A nanobody against a Kurthia transposase domain

The target is the helix-turn-helix domain of an ISL3 family transposase from Kurthia. The site combines a loop rich in cysteine, proline and glycine with the strands beside it.

Target sequence: MHTFFNIPRTIQLDFIDDILYATPKRDKICPCGGKRHLHHKKEQDIRHSYTYEYGTITIRLTMYYERCQTCHVTTRHDGGLDVIHKTTANYRKLVKTVATEHSLGHAANQFDVPKATIQGWMRE

Starting nanobody sequence: QLQLVESGGGLVQAGGSMRLSCAASRNIGGYVTGWHRQAPGKQRELVAKIFGGSTDYADSVKGRFTISRDNTKNTVYLQMNSLKVEDTAVYYCAALDLKNPLEYWGQGTQVTVSS

Predicted starting complex, target first:
């Protein structure tokens, strides 16, 4: 399952009622060395992959907001999927690959993503 | 997106020395940067950190390890002297932006100290 969806094994995957849930492990140690506590969490539907047969593959991702008890910084944790605008880095890479190998217009049509958005991702 | 790449790990005899490097993909001057380690079956722990001119060390490595940063090369170093078998771990480079609170971790480099 993890290899098929290109998701790290550190993320627990559960398929329940046609929803693919993704639950990362919490990272309880801040880069500053302090211990964290969970400030809050939320679930969000994130575009992660694409298949020819089923189109866009969406995950329901748990994101943690962790507050360091030493430096008092609150950070958002997405399990390393690099979530931007409800997309993972994996999804954006697939879209950019199609845009590069075919055309911007083809990618925009295939993924239902505006050309300007794809151009922005390609400048990253 | 800041990328961190560790290097310099390997096998060393107890009492020996080793220097780890962490190359950052861009300027890290405004970041808390440092080294963590994780031994098998243990939790990841801070080894050393540097922010501005200020350094901090875990008690277990004080006097033996030195953290430094070369801002012209965007690189953080960990000089490890008088190595002990207990220092065997995967060493991770980390960076934290305090103003725009994002954190970054490297993939790690193995350090093995043999008796």
């Amino acid at each position: 399952m993890h290899t098929f969806f290109n998701i790290p094994r550190t993320i627990q995957l559960d398929f329940i009622d046609d929803i693919l849930y993704a639950t990362p492990k919490r990272d309880k140690i801040c880069p500053c060395g302090g211990k964290r506590h969970l400030h809050h969490k939320k679930e969000q539907d994130i575009r992660h992959s694409y298949t020819y047969e089923y189109g866009t593959i969406t995950i329901r991702l748990t994101m943690y907001y962790e507050r360091c008890q030493t430096c008092h910084v609150t950070t958002r944790h997405d399990g390393g999927l690099d979530v931007i605008h409800k997309t993972t880095a994996n999804y954006r890479k697939l879209v950019k690959t199609v845009a590069t190998e075919h055309s911007l217009g083809h990618a925009a049509n295939q993924f239902d993503v505006p050309k300007a958005t794809i151009q922005g991702w390609m400048r990253e | 997106q800041l990328q961190l790449v560790e290097s310099g790990g390997g096998l060393v005899q107890a009492g020996g020395s080793m220097r780890l490097s962490c190359a950052a993909s861009r300027n890290i001057g405004g970041y808390v940067t440092g080294w963590h380690r994780q031994a098998p079956g243990k939790q990841r722990e801070l080894v050393a950190k540097i922010f501005g001119g200020s350094t901090d060390y875990a008690d277990s490595v004080k006097g033996r390890f030195t953290i430094s940063r070369d801002n012209t090369k965007n690189t953080v170093y960990l000089q490890m002297n008088s190595l002990k078998v207990e220092d065997t771990a995967v060493y991770y480079c980390a960076a934290l932006d305090l103003k725009n609170p994002l954190e970054y971790w490297g993939q790690g480099t193995q350090v093995t100290v043999s008796s």

All the structures and shifts in binding described here come from computation, with nothing measured. Numbering is sequential along each chain and follows no antibody scheme.

In the starting model, the binder's His36, Ala94, Leu96, Glu103 and Trp105 gather around target Pro31, with His36 hydrogen bonding to its backbone. Binder Val32 and Lys49 meet target Cys32, while binder Leu46 rests on Gly33 and binder Pro101 on Val73. Salt bridges join binder Arg44 to target Asp27 and binder Glu103 to target Arg36. Each mutant is compared with the parent sequence, meaning the best design up to that point.

With leucine 96 to methionine and glutamate 103 to phenylalanine, both in CDR3, the binder likely ranks far below the parent sequence. Both original side chains lie against target Pro31, and phenylalanine cannot replace the salt bridge to target Arg36. The mutant has no reliable docked position, and the effects of its changes cannot be separated.

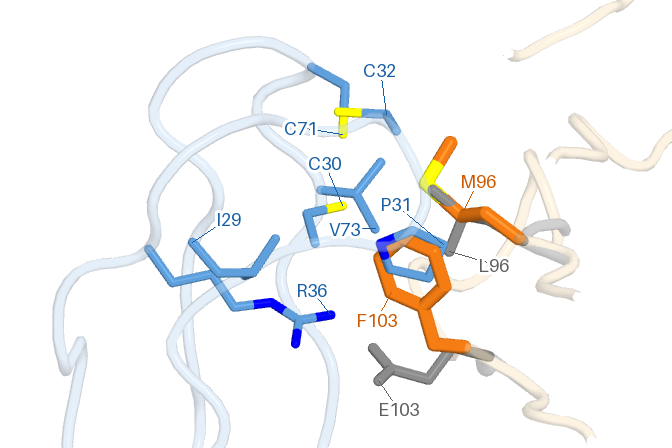
Leucine 96 to methionine and glutamate 103 to phenylalanine, overlaid on the parent pose, with old side chains gray, new ones orange, and target residues including Pro31 and Arg36 blue. In every panel, a dashed line is a polar contact in that particular model; the text counts only contacts that most of the models share.

Valine 32 to leucine in CDR1, together with leucine 98 to alanine in CDR3, is a probable improvement. Leu32 keeps the contact with target Cys32, and position 98 only grazes target Val73 before and after. Binder Leu96 now takes over from Pro101 in packing against Val73. A fuller fit at 32 or more room around 98 could be responsible. Both changes enter the parent sequence.

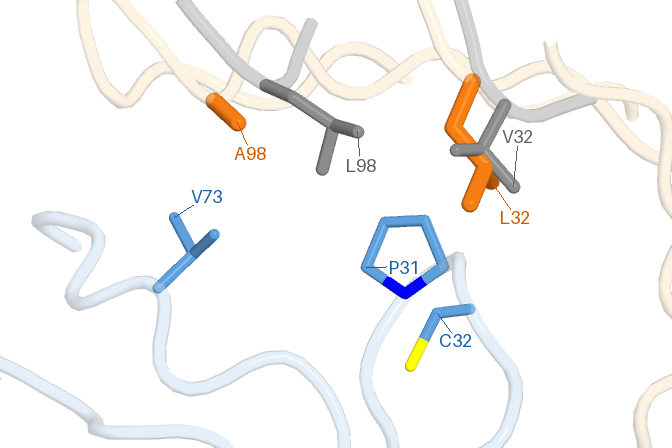
Valine 32 to leucine and leucine 98 to alanine, with target Pro31, Cys32 and Val73.

Relative to this parent, alanine 95 to phenylalanine with glutamate 103 to tryptophan is predicted to weaken the association greatly. In the parent's CDR3, Ala95 just brushes target Pro31, while Glu103 hydrogen bonds to target Thr75 as well as pairing with Arg36. The mutant cannot be placed with confidence, perhaps because of added bulk, lost polar contacts or both.

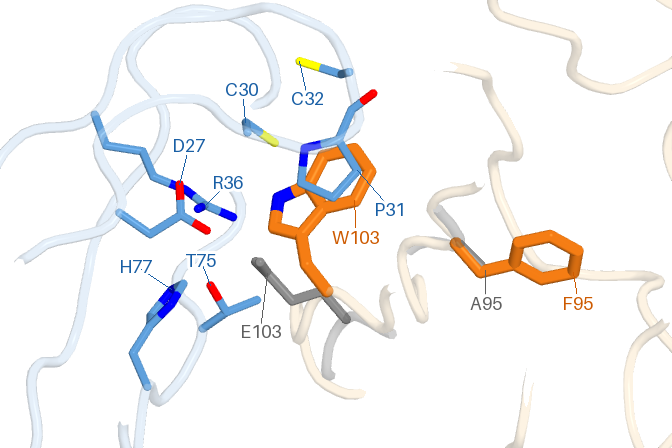
Alanine 95 to phenylalanine and glutamate 103 to tryptophan, overlaid on the parent pose near target Pro31, Arg36 and Thr75.

Glutamate 103 to leucine, on its own, is computed to be a strongly affinity-reducing change. Leucine could in principle still cover target Pro31, and it removes a negative charge close to target Asp27, yet no dependable complex emerges. The carboxylate's bonds to Arg36 and Thr75 seem to outweigh any repulsion from Asp27.

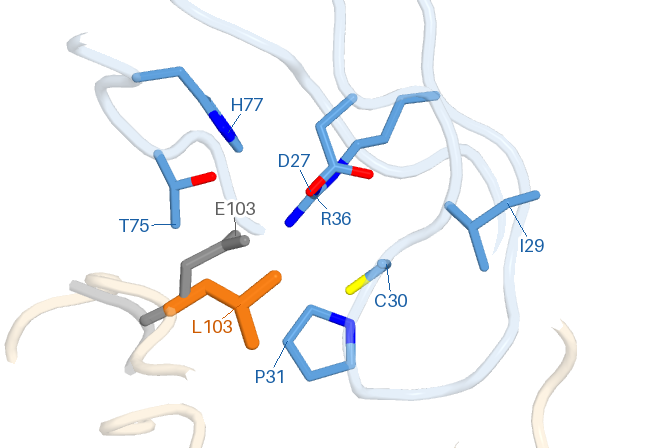
Glutamate 103 to leucine, overlaid on the parent pose near target Asp27, Pro31, Arg36 and Thr75.

Next to the parent sequence, the glutamate 103 to tyrosine mutant is expected to bind far worse. Its placement is uncertain, so there are no new contacts to read. Tyrosine can hydrogen bond, but a neutral hydroxyl on a large ring is apparently no substitute for a carboxylate facing target Arg36.

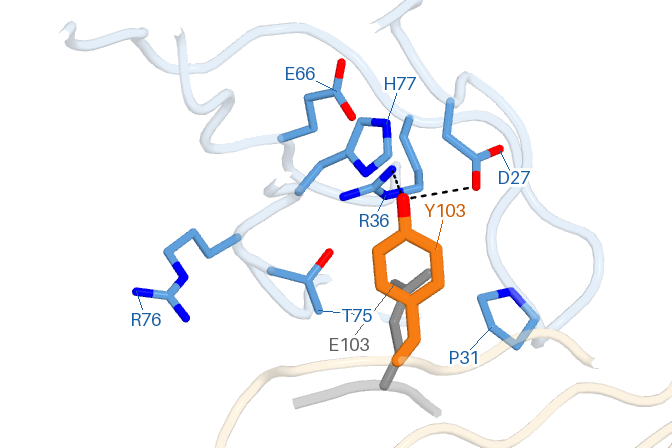
Glutamate 103 to tyrosine, with target Asp27, Arg36, Thr75 and His77.

If leucine 96 to threonine and proline 101 to glycine are introduced into CDR3, predicted binding weakens sharply. Leu96 spans target Pro31 and Val73, whereas Pro101 only skims the target strand from Val73 to Thr75. The mutant finds no convincing position. Threonine offers less hydrophobic surface and glycine loosens the backbone, and either could contribute.

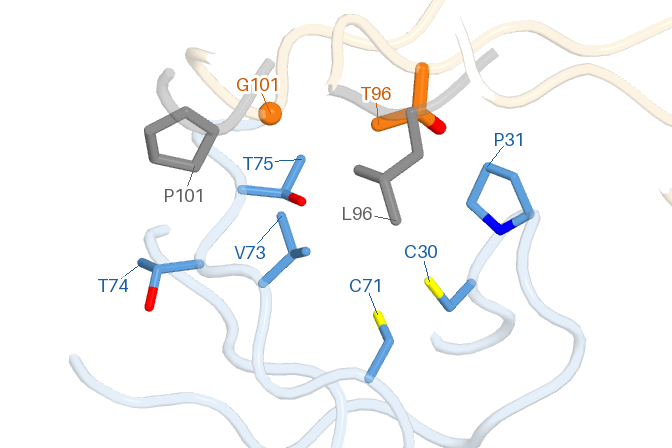
Leucine 96 to threonine and proline 101 to glycine, with target Pro31, Val73, Thr74 and Thr75.

With leucine 96 to isoleucine alone, the binder likely falls far below the parent sequence. Isoleucine still lies against target Pro31 and Val73, so the contacts do not explain the loss. Like threonine, it branches at the beta carbon, a shape that may sit poorly here.

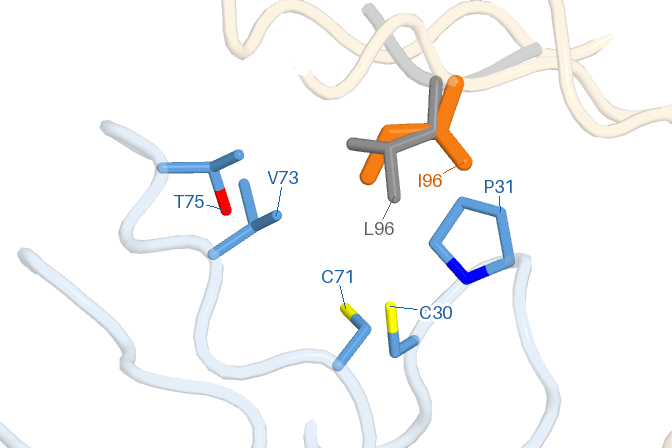
Leucine 96 to isoleucine, with target Pro31 and Val73.

Leucine 102 to glutamine plus glutamate 103 to tyrosine is a probable impairment, and a large one. Leu102, in CDR3, makes only glancing contact with target Thr75, and the mutant yields no trustworthy arrangement. The tyrosine is already very costly alone, so this says little about glutamine.

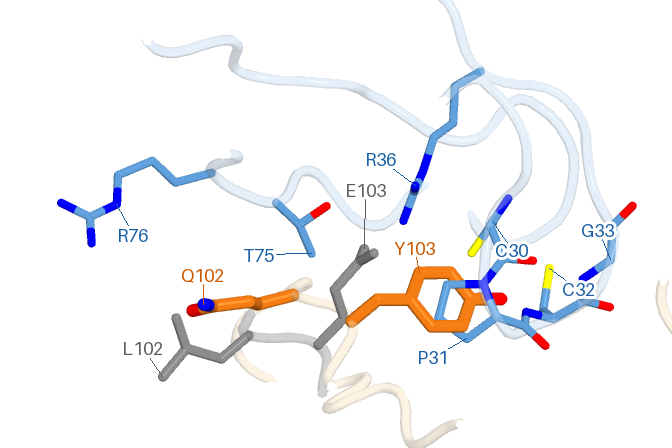
Leucine 102 to glutamine and glutamate 103 to tyrosine, overlaid on the parent pose near target Pro31, Arg36 and Thr75.

Relative to the parent sequence, alanine 94 to isoleucine leaves the modelled association about the same. Either side chain, at the base of CDR3, sits against target Pro31. There appears to be room for the extra carbons but no reward for them, and Ala94 stays.

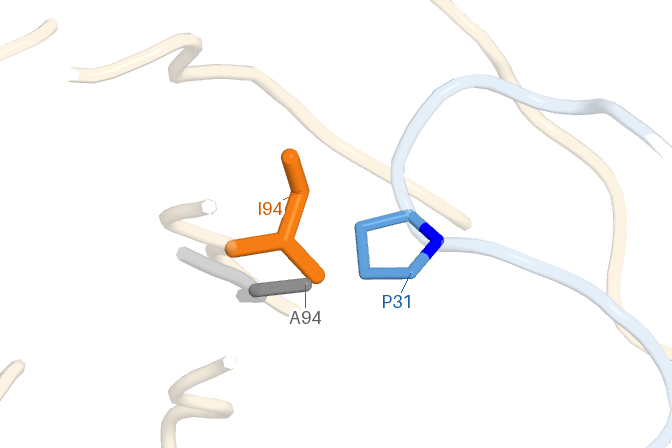
Alanine 94 to isoleucine, with target Pro31.

The mutant combining leucine 32 to methionine with glutamate 103 to histidine has a much reduced predicted affinity. It does not dock reliably, so whether methionine keeps leucine's contact with target Cys32 is unknown. Losing the charge opposite target Arg36 could suffice, judging from the single changes at 103.

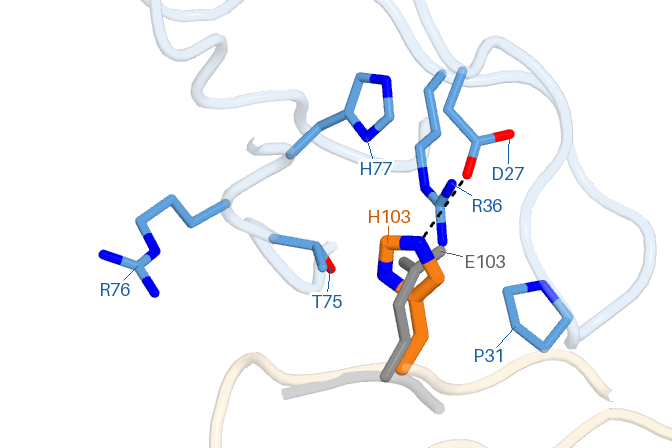
Glutamate 103 to histidine, with target Asp27, Pro31, Arg36 and Thr75.

Next to the parent sequence, the lysine 49 to valine mutant is predicted to bind far worse. This CDR2 lysine lies along target Cys32 and hydrogen bonds to its backbone. Valine is much shorter and has no side-chain donor, which plausibly explains why no well-defined complex forms in the model.

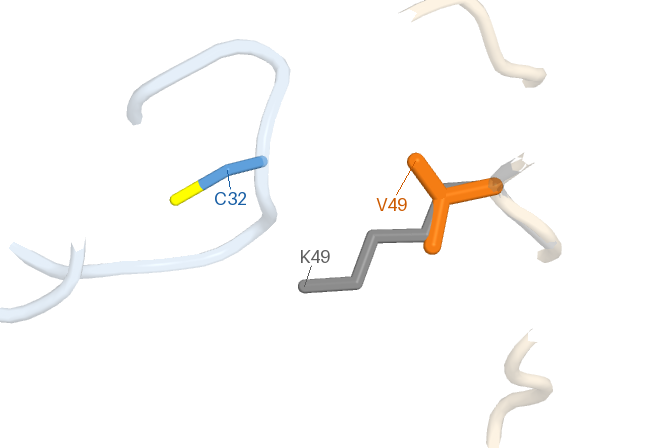
Lysine 49 to valine, overlaid on the parent pose beside target Cys32.

If proline 101 is changed to serine, binding is expected to improve. Serine touches target Val73, Thr74 and Thr75 as lightly as proline does, but binder Glu103 now packs against Thr75 in addition to hydrogen bonding with it. Removing the proline ring may let CDR3 settle more closely on the strand. Ser101 is carried forward.

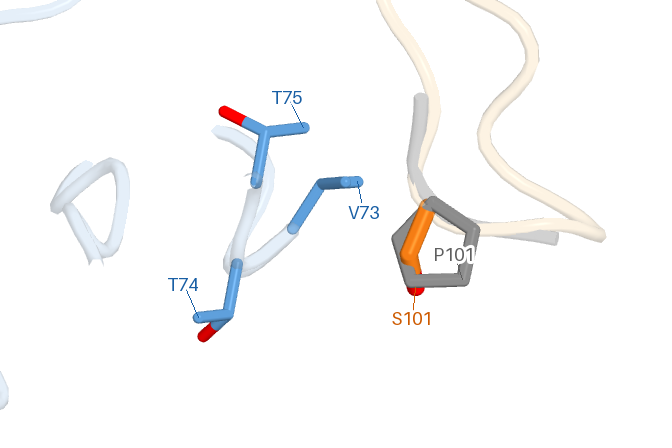
Proline 101 to serine, with target Val73, Thr74 and Thr75.

With alanine 98 to isoleucine and serine 101 to leucine, the binder likely ranks below the updated parent sequence. Ala98 by now rests on target Val73, as does its replacement, and Leu101 adds only a faint touch on target Arg76. Binder Glu103 shifts its packing from Thr75 to target His77, and binder Arg44 loses a hydrogen bond that the parent makes to the backbone of target Ile29. The added bulk may nudge the interface out of register.

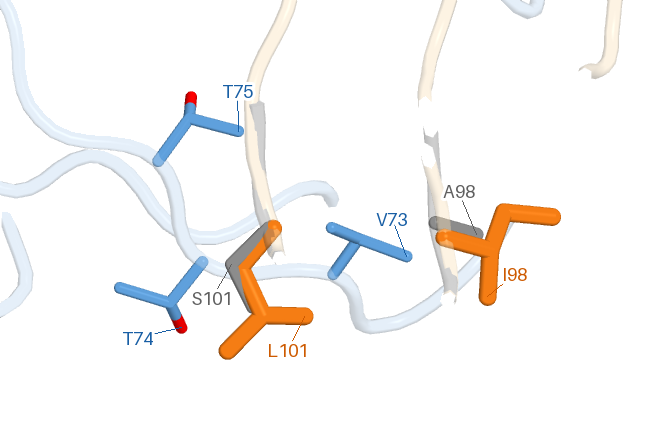
Alanine 98 to isoleucine and serine 101 to leucine, with target Val73, Thr74 and Thr75.

Leucine 102 to isoleucine is a probable improvement. Both isomers scarcely reach target Thr75, so the contacts give no reason for the gain. One possibility is that beta branching steadies the backbone next to binder Glu103. Ile102 joins the parent sequence.

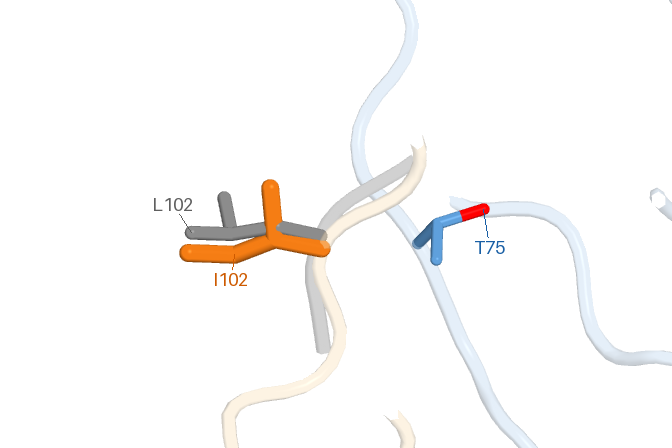
Leucine 102 to isoleucine, with target Thr75.

Relative to that parent, isoleucine 102 to aspartate greatly weakens the computed association. Aspartate makes no persistent contact with the target. Binder Ser101 gains a hydrogen bond to the backbone of target Thr74, while binder Arg44 loses its bond to Ile29. So large an effect from a peripheral residue suggests that a hydrophobic side chain here helps shape CDR3.

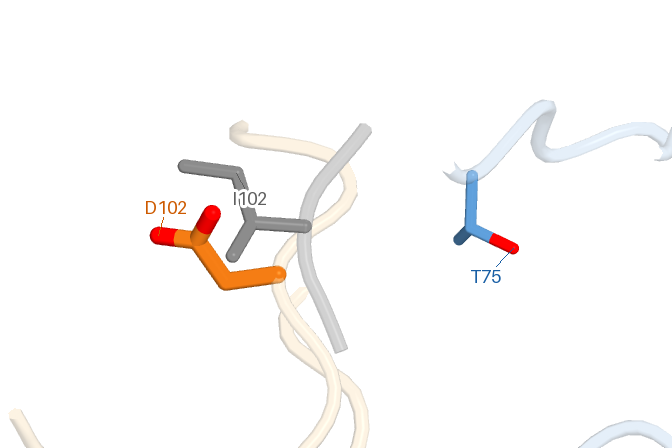
Isoleucine 102 to aspartate, with target Thr75.

Leucine 32 to lysine is predicted to be an affinity-reducing change. Leucine sits against target Cys32, whereas lysine finds no lasting partner on the target. Its charged tip probably prefers solvent, leaving the cysteine less well covered.

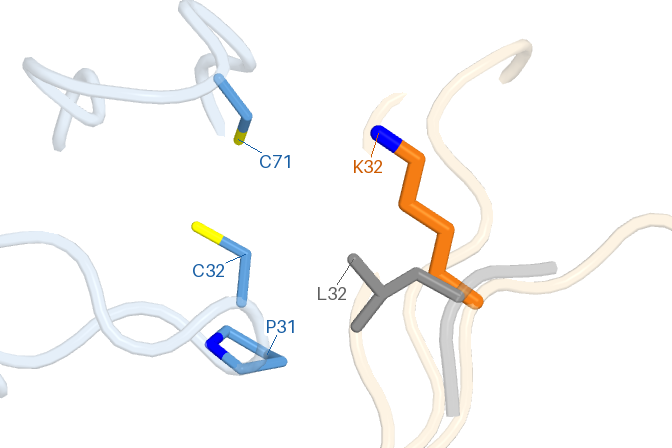
Leucine 32 to lysine, with target Pro31, Cys32 and Cys71.

Next to the parent sequence, the glutamate 103 to methionine mutant is expected to bind far worse. Methionine has similar reach and flexibility, but cannot reproduce the carboxylate's bonds to target Arg36 and Thr75, and the mutant's position is unresolved. Size alone seems insufficient here.

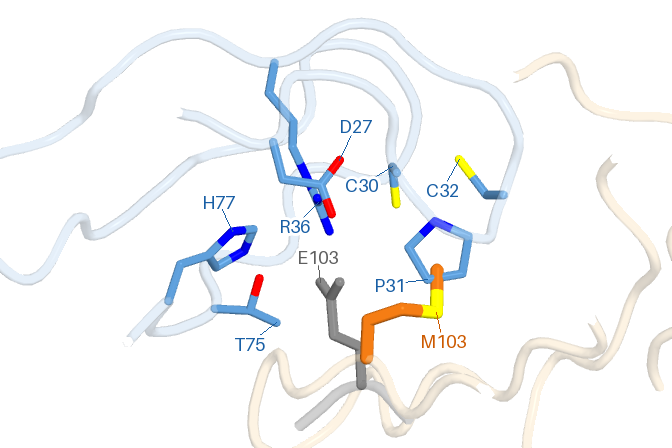
Glutamate 103 to methionine, overlaid on the parent pose near target Pro31, Arg36 and Thr75.

The best design in the series carries valine 32 to leucine, leucine 98 to alanine, proline 101 to serine and leucine 102 to isoleucine. It ranks far above the start in predicted binding, although its interface is modelled with only moderate confidence.

Its sequence: QLQLVESGGGLVQAGGSMRLSCAASRNIGGYLTGWHRQAPGKQRELVAKIFGGSTDYADSVKGRFTISRDNTKNTVYLQMNSLKVEDTAVYYCAALDAKNSIEYWGQGTQVTVSS

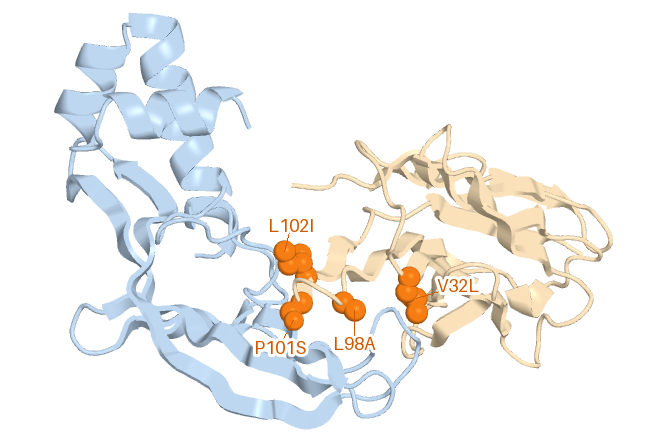
The whole final complex, with the target pale blue, the binder pale orange and the side chains that differ from the start as orange spheres.

The predictions favor a binder that surrounds target Pro31 and Cys32 with close packing, secured by polar contacts. The clearest preference is for glutamate at binder position 103, facing target Arg36 and Thr75; every mutant that replaces it fares far worse. Lysine is favored at 49, where it reaches the Cys32 backbone, and leucine at 96, where even isoleucine is costly. Position 32 does better with leucine than lysine, while 94 accepts alanine or isoleucine. The binder's framework residues His36, Gln43, Arg44, Leu46 and Trp105 complete the modelled interface, though no mutant tests them.

At the edge of the interface, the predictions favor serine at 101 and isoleucine at 102, with alanine at 98 supported only by paired changes. They argue against removing the charge at 103, putting valine at 49, placing aspartate at 102 or enlarging 98 and 101 together.